Antibody recognition of the glycine cleavage system H protein

The antibody Fv in this study covered a patch of the glycine cleavage system H protein where short strands and a lysine-bearing loop met neighbouring helices. The patch mixed aliphatic and aromatic side chains with charged ones. All structures were computer models, and the effects on binding were predicted from those modelled interfaces rather than measured.

Target sequence: MGVVRGCEVPEDLLYNIDNNVWIRKESDGTATVGLTSYACSLAGQIVSYTPKKVGKAVKKDKSCATVESGKWVGPAKTPVSGEVVATNDAVAAKPGLINEDPYGEGWLVKIKPDDWDGETGDLKTGGDALAAFEAKMDSDGFGGC

Starting Fv: VH: QVQLVQSGAEVKKPGSSVKVSCKASGGDLDNLALSWVRQAPGQGLEWMGWILIEPGAANYAQKFQGRVIITADESSNTAYMELNSLKSEDTAVYYCAKILYDEGPSIPWFRLVALDIWGQGTMVTVSS VL: DIVLTQTPLSLPVSLGDQASISCRSSQSLVDDDGDTYLHWYLQKPGQSPKLLIYKASNRYSGVPDRFSGSGSGTDFTLKISRVEAEDLGVYFCSQSINIRTETFGAGTKLELK

A model of the two together, with the target as the first chain:
Amino acid sequence: MGVVRGCEVPEDLLYNIDNNVWIRKESDGTATVGLTSYACSLAGQIVSYTPKKVGKAVKKDKSCATVESGKWVGPAKTPVSGEVVATNDAVAAKPGLINEDPYGEGWLVKIKPDDWDGETGDLKTGGDALAAFEAKMDSDGFGGC
Amino acid sequence: QVQLVQSGAEVKKPGSSVKVSCKASGGDLDNLALSWVRQAPGQGLEWMGWILIEPGAANYAQKFQGRVIITADESSNTAYMELNSLKSEDTAVYYCAKILYDEGPSIPWFRLVALDIWGQGTMVTVSS
Amino acid sequence: DIVLTQTPLSLPVSLGDQASISCRSSQSLVDDDGDTYLHWYLQKPGQSPKLLIYKASNRYSGVPDRFSGSGSGTDFTLKISRVEAEDLGVYFCSQSINIRTETFGAGTKLELK
């Protein structure tokens, strides 16, 4: 488990640093998308979650879900194009689960990727992700989770 | 510039419902968010709720929770406000208004600020 | 809920006068980033409200520079340096510090003496 300024950054995930999202390919060929712990710290307490419906096609860097906090509203931008194949009923019932467990139970959508190999080349992982998040935190003036 | 056009005036009986539409056109309609505000004759402004057109996520003022339903048609950039169980005190002009926002910090999120573009208003009269 | 109290409720003026309208909030309208979420609208007779000032002091596009907003925390002022006939109407302050609860002041009617 990587940590940058107190923010957990699992080293086994792929990250879009600028959009502050993670993606994990599952053994069944689907991929799970969620917010980073850093994104959750910036947003504050999440109170609303509206995913794209199952069956909807989404494009890389476009919304796959909308989340709302007391101060912010906006998209979680999918790291890959594909079809939404699952949404998270536990998060729908309790949106704060995103804050409590962003890398586990707080996932946002599952996607069947159109072209995983072709679209993940700009994503970061491991030590490169940790370094990139630290640089982003510097640029953002962020002190820590 | 974005323009908001609302449906026409309505006369309703107590206990009925009204559904007012608000269609956005022109300008940049990305991440369109619309608020509903009403004004009884000779009175001030009263916020009812707002909606993000895509994905249709709505938020309601506590006073109207359970009586108002705000929905959207993403394909036509149209919002709808339905107010149920009408009473005479619901007689008002109903406005839709576009939400001005600031862009967020390190994620592509928005902070809702003020109401910059207003529809023409829809008079709803509730009388026996 | 955050209560906004406007004073005066009616402000009689002559054209060319300077006018000043107050809005006081029951709670601070400054967020944790230091931004202030107090806004001003003008509603002319028979018209929809129009945004004048957002975030306490920022003039909206197309608003003349005779309008200025100031204040922080809980006390805010809208000033008109020289009232013109087109400025007559009702002025509302509003707050959006929490996006789930928006409120308006009761309004200040700017009218000719």

HC and LC mark the antibody's heavy and light chains, each numbered sequentially, and residues without a chain label belong to the target. Each variant was built on the current lead, initially the starting Fv, and compared with it.

The first variant, L to A at HC position 52 with D to N at LC position 31, was predicted to bind far worse. HC L52 had grazed T66 and V73, whereas alanine made no steady contact. Neutral LC N31 lost the salt bridge to K71, and LC D33 lost its own. Either mutation could have been responsible.

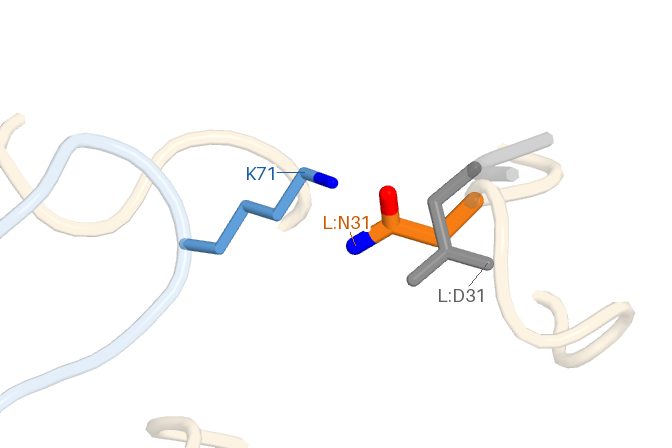
D to N at LC position 31 beside K71, with the old side chain gray, the new one orange and the target blue. These views use one predicted model apiece and draw its polar contacts as dashes; a bond that most other predictions lack is treated as absent in the text.

D to Y at HC position 102 with D to L at LC position 32 came out behind in the prediction. The tyrosine rested against W72, which the aspartate had only brushed, but LC positions 32 and 33 both lost their salt bridges to K71. The added aromatic contact apparently did not make up for them.

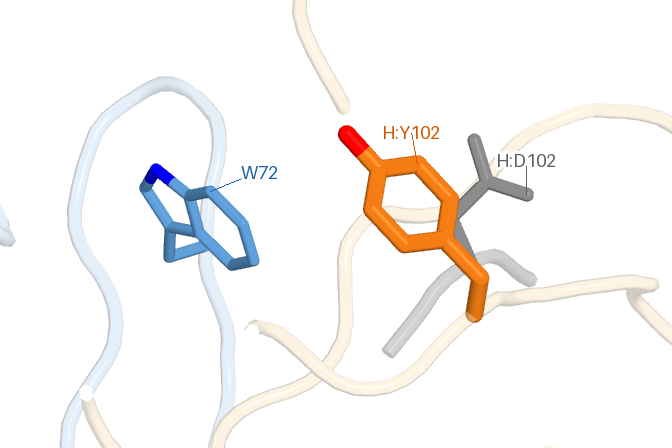
D to Y at HC position 102, with W72.

G to H at HC position 104 increased predicted affinity and gave a new lead. Glycine had scarcely reached W72, while the histidine ring lay against both W72 and the helical L42. Covering these nonpolar side chains probably explained the gain, which came despite a lost backbone hydrogen bond between LC I99 and G70.

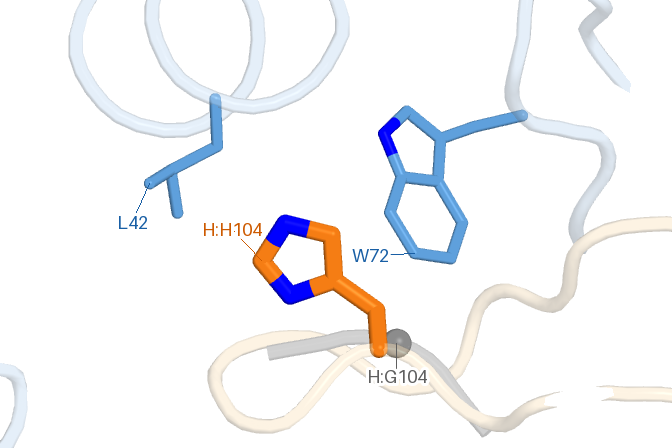
G to H at HC position 104, with L42 and W72.

I to L at HC position 107 with R to M at LC position 100 left predicted affinity about the same, and the lead stood. Leucine kept the contacts with N20 and L42 and added A39, while methionine gave up the salt bridge to E68. The effects may have been small or may have cancelled.

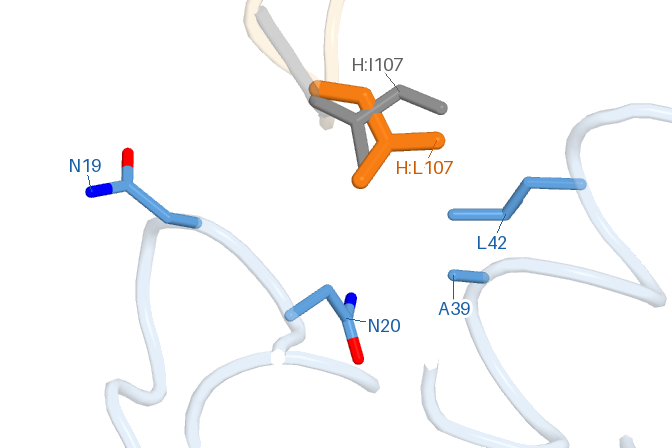
I to L at HC position 107, with N19, N20, A39 and L42.

W to N at HC position 109 with R to V at HC position 111 underperformed severely in silico. The tryptophan had sat among L35, A43, V67, W72, V73 and G74 and hydrogen-bonded to the P75 backbone, while the arginine had lain along K71 and W72. The variant could not be placed on the target with confidence. A small polar residue in so hydrophobic a site was a plausible cause, though the valine may have contributed.

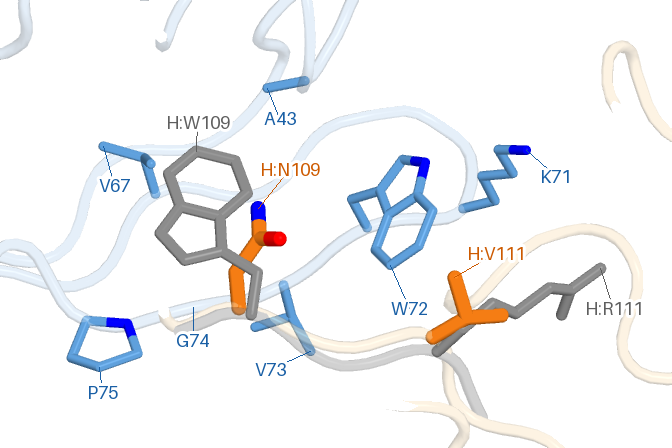
W to N at HC position 109 and R to V at HC position 111, with A43, V67 and K71 through P75.

D to N at HC position 30 with F to Y at HC position 110 came out level in the prediction and was not kept. HC position 30 had no stable contact in either form. HC Y110 lost the packing against V73 but retained the backbone hydrogen bond to it, which needs no particular side chain.

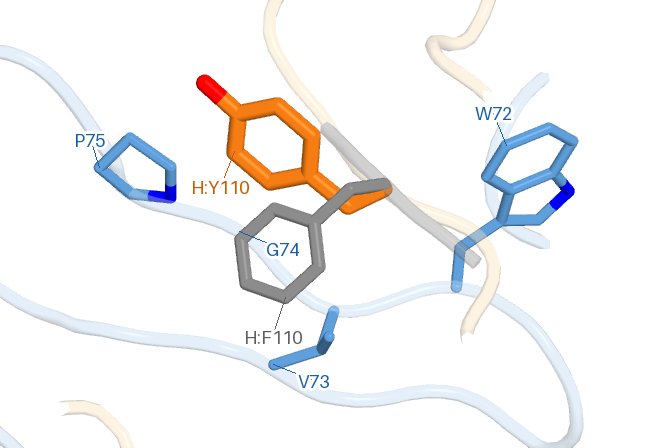
F to Y at HC position 110, with W72, V73, G74 and P75.

With L to Y at HC position 52 and R to M at HC position 111, predicted affinity decreased. The tyrosine lay more fully against V73 than leucine had, and methionine preserved the contacts with K71 and W72. These contacts did not explain the decline.

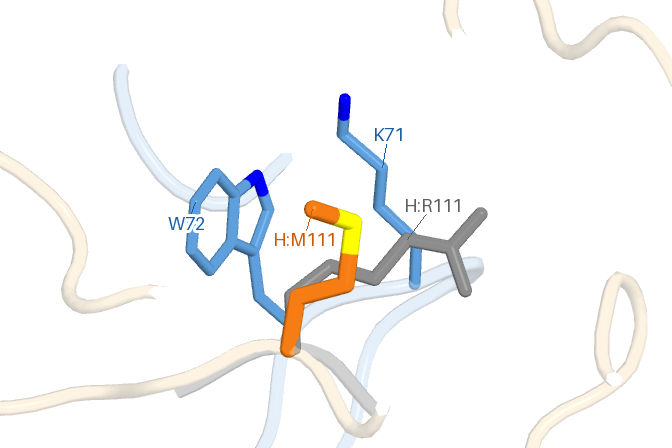
R to M at HC position 111, with K71 and W72.

Three HC mutations, P to H at position 55, S to A at position 106 and R to Y at position 111, were predicted to bind about as well as the lead and were set aside. The histidine extended proline's contacts with T50 and T66 to K52 and A65, and hydrogen-bonded to S63 and T66. Alanine lost the hydrogen bond to D140 and the contact with L42, while tyrosine stayed on K71 and W72. LC D35 replaced LC D32 as a partner of K71, so gains and losses may have balanced.

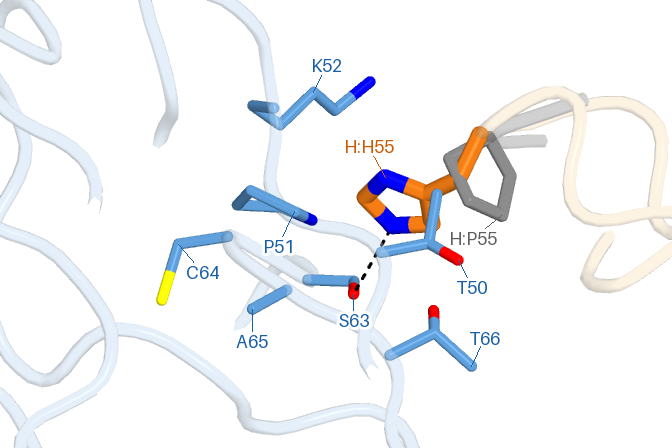
P to H at HC position 55, with T50, K52, S63, A65 and T66.

W to F at HC position 109 with F to Y at HC position 110 outperformed the lead in silico and replaced it. Phenylalanine gave up L35 and the hydrogen bond to P75, but lay against A43, V67 and W72 through P75, while HC I107 gained A39 and A43. Since HC Y110 had appeared in a neutral variant, the smaller ring at HC position 109 was the likelier cause, perhaps by letting the loop settle closer.

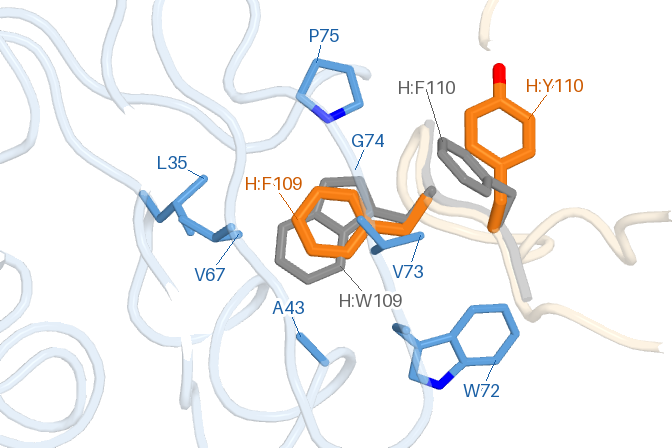
W to F at HC position 109 and F to Y at HC position 110, with L35, A43, V67 and W72 through P75.

Combining H to K at HC position 104, R to Q at HC position 111 and D to Q at LC position 33 sharply decreased predicted affinity. Lysine lost the histidine's hold on L42 and W72, LC Q33 lost the salt bridge to K71, and HC I107 left N20, A39 and A43. HC Q111 kept the arginine's contacts, which pointed toward the other two mutations.

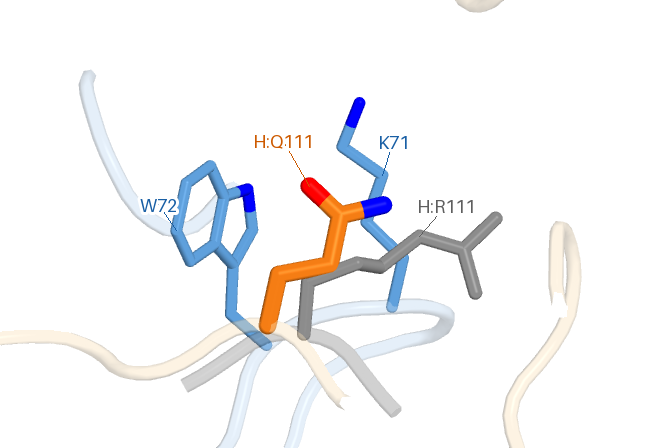
R to Q at HC position 111, with K71 and W72.

P to L at HC position 55 with R to H at LC position 100 came out ahead in the prediction and became the current lead. Leucine kept T66 and traded T50 for G74 and P75, while histidine met E68 with a hydrogen bond in place of a salt bridge. HC A57 gained T66 and LC I99 gained V73. Better nonpolar packing seemed to outweigh the lost charge pairs, which included HC E54 with K52.

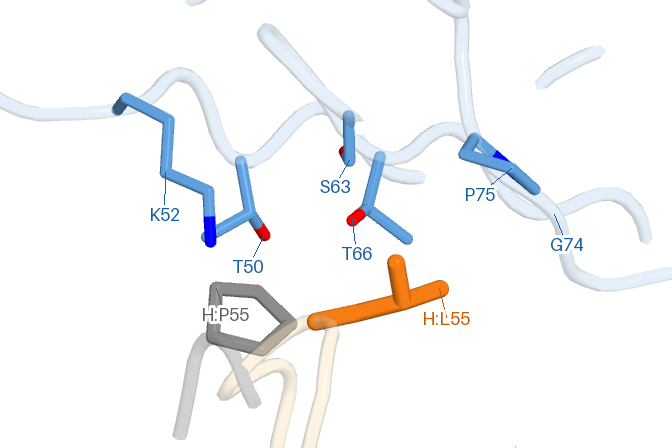
P to L at HC position 55, with T50, K52, T66, G74 and P75.

Two LC mutations, D to Y at position 32 and I to L at position 97, were predicted to bind worse. Tyrosine lay against K71 but could not pair with its charge, and LC position 97 only skimmed G70 either way. As with the earlier leucine at LC position 32, losing the acid was the likely cost.

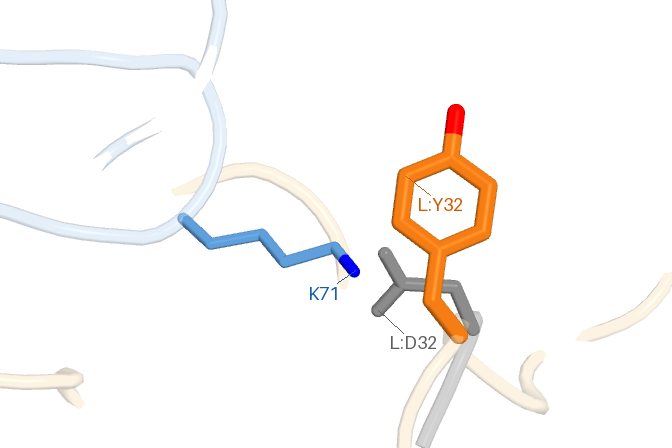
D to Y at LC position 32, with K71.

H to Q at HC position 104 with L to Y at HC position 112 fell far behind in the prediction. Glutamine kept W72 but lost L42, and tyrosine lost leucine's contact with V73. HC W50 and HC L52 also came away from V73, suggesting that the bulkier residue disturbed the packing there, although neither mutation was tested alone.

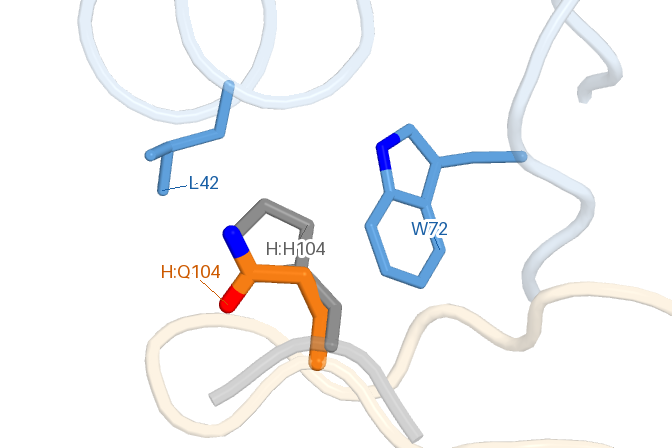
H to Q at HC position 104, with L42 and W72.

Predicted affinity increased with L to F at HC position 52, S to A at HC position 106 and N to T at LC position 98, and all three were carried forward. Phenylalanine stayed on V73. Alanine lost the hydrogen bond to D140 but kept its packing against L42 and D140 and the backbone hydrogen bond to K136. LC position 98 remained marginal to G70, while LC I99 gained E68. The contacts did not single out a cause.

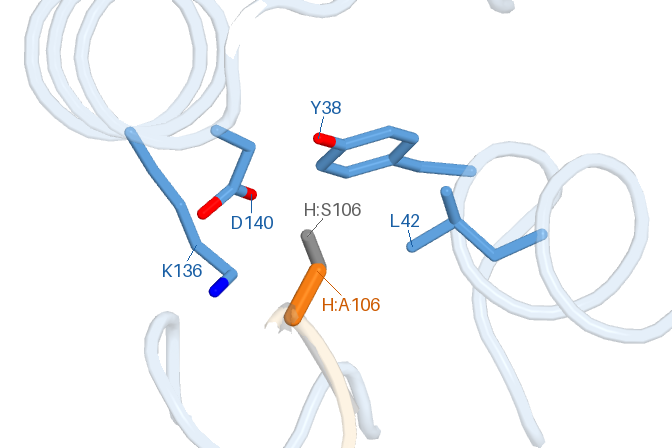
S to A at HC position 106, with Y38, L42, K136 and D140.

F to Y at HC position 52, D to G at HC position 102 and F to Y at HC position 109 together underperformed by a wide margin in silico. HC Y52 lost V73, glycine merely brushed W72 as aspartate had, and HC Y109 kept phenylalanine's contacts. LC D33 also parted from K71. Hydroxyl groups may have been costly in nonpolar surroundings, or glycine may have loosened the loop.

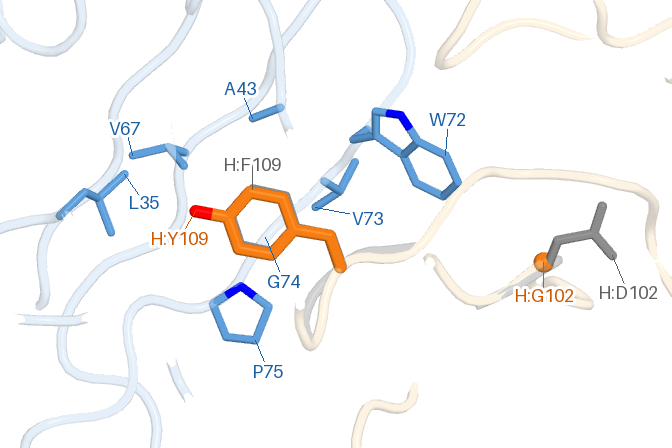
F to Y at HC position 109 and D to G at HC position 102, with L35, A43, V67 and W72 through P75.

A to L at LC position 56 made no appreciable difference to the prediction and was not adopted. Neither residue made steady contact with the target.

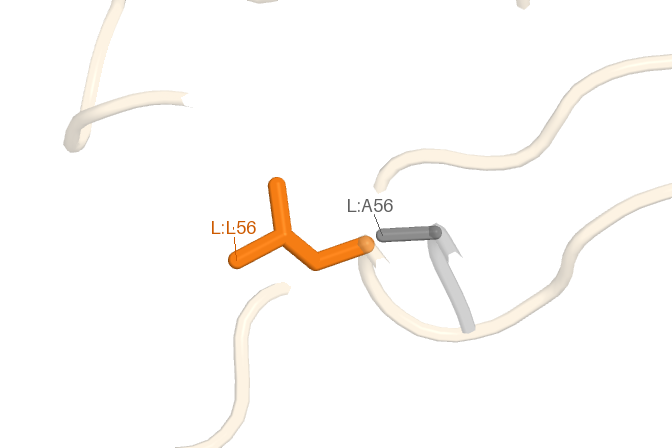
A to L at LC position 56, with no target residue near enough to draw.

R to Q at HC position 111, on its own, left predicted affinity essentially unchanged, and the lead stayed. Glutamine lay along K71 and W72 as arginine had. The positive charge thus seemed dispensable, and this mutation was unlikely to have driven the earlier steep decline in which it took part.

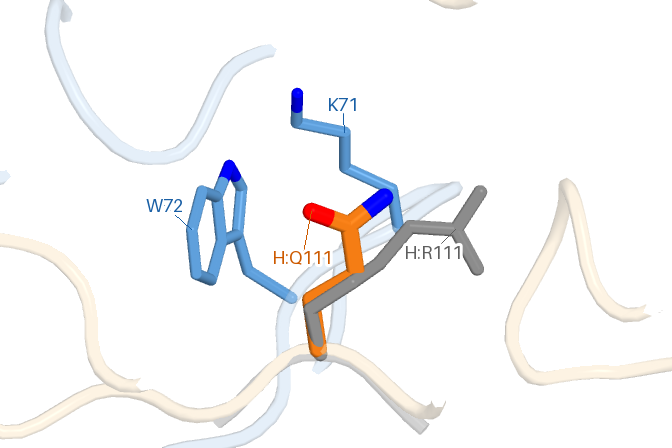
R to Q at HC position 111, with K71 and W72.

The best design overall carried HC F52, L55, H104, A106, F109 and Y110 with LC T98 and H100. It was predicted to bind far better than the starting Fv, with a confidently modelled interface.

Final Fv: VH: QVQLVQSGAEVKKPGSSVKVSCKASGGDLDNLALSWVRQAPGQGLEWMGWIFIELGAANYAQKFQGRVIITADESSNTAYMELNSLKSEDTAVYYCAKILYDEHPAIPFYRLVALDIWGQGTMVTVSS VL: DIVLTQTPLSLPVSLGDQASISCRSSQSLVDDDGDTYLHWYLQKPGQSPKLLIYKASNRYSGVPDRFSGSGSGTDFTLKISRVEAEDLGVYFCSQSITIHTETFGAGTKLELK

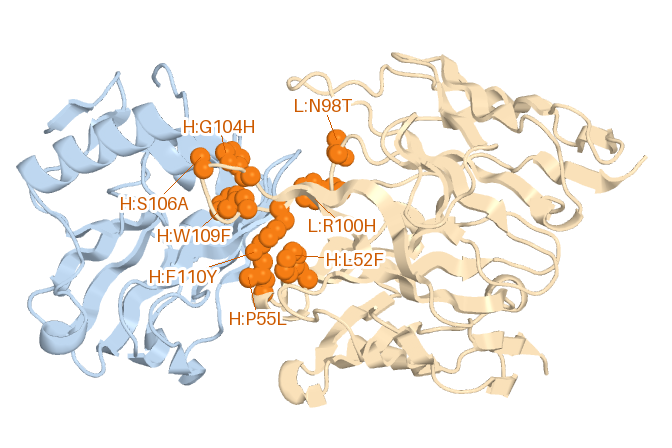
The final complex, with the target pale blue, the Fv pale orange and the side chains that differ from the start as orange spheres.

The predictions favored nonpolar coverage of the surface formed by L42, A43, V67 and W72 through P75. The preferred arrangement placed phenylalanine at HC position 109 in its centre, histidine at HC position 104 across L42 and W72, and an aliphatic residue at HC position 107 on N20 and L42. Around V73, T66 and P75, it used hydrophobic side chains at HC positions 50, 52, 55 and 112, with a backbone hydrogen bond from HC position 110 to V73. At K71, the predictions favored keeping the aspartates at LC positions 31 to 33, whereas E68 could be met with hydrogen bonds from HC N59 and LC H100.

HC position 106 tolerated serine or alanine, and HC position 111 accepted glutamine for arginine. The choices to avoid, on evidence from combined mutations, were neutral replacements for the LC aspartates, asparagine or tyrosine at HC position 109, lysine or glutamine at HC position 104, alanine or tyrosine at HC position 52, and tyrosine at HC position 112.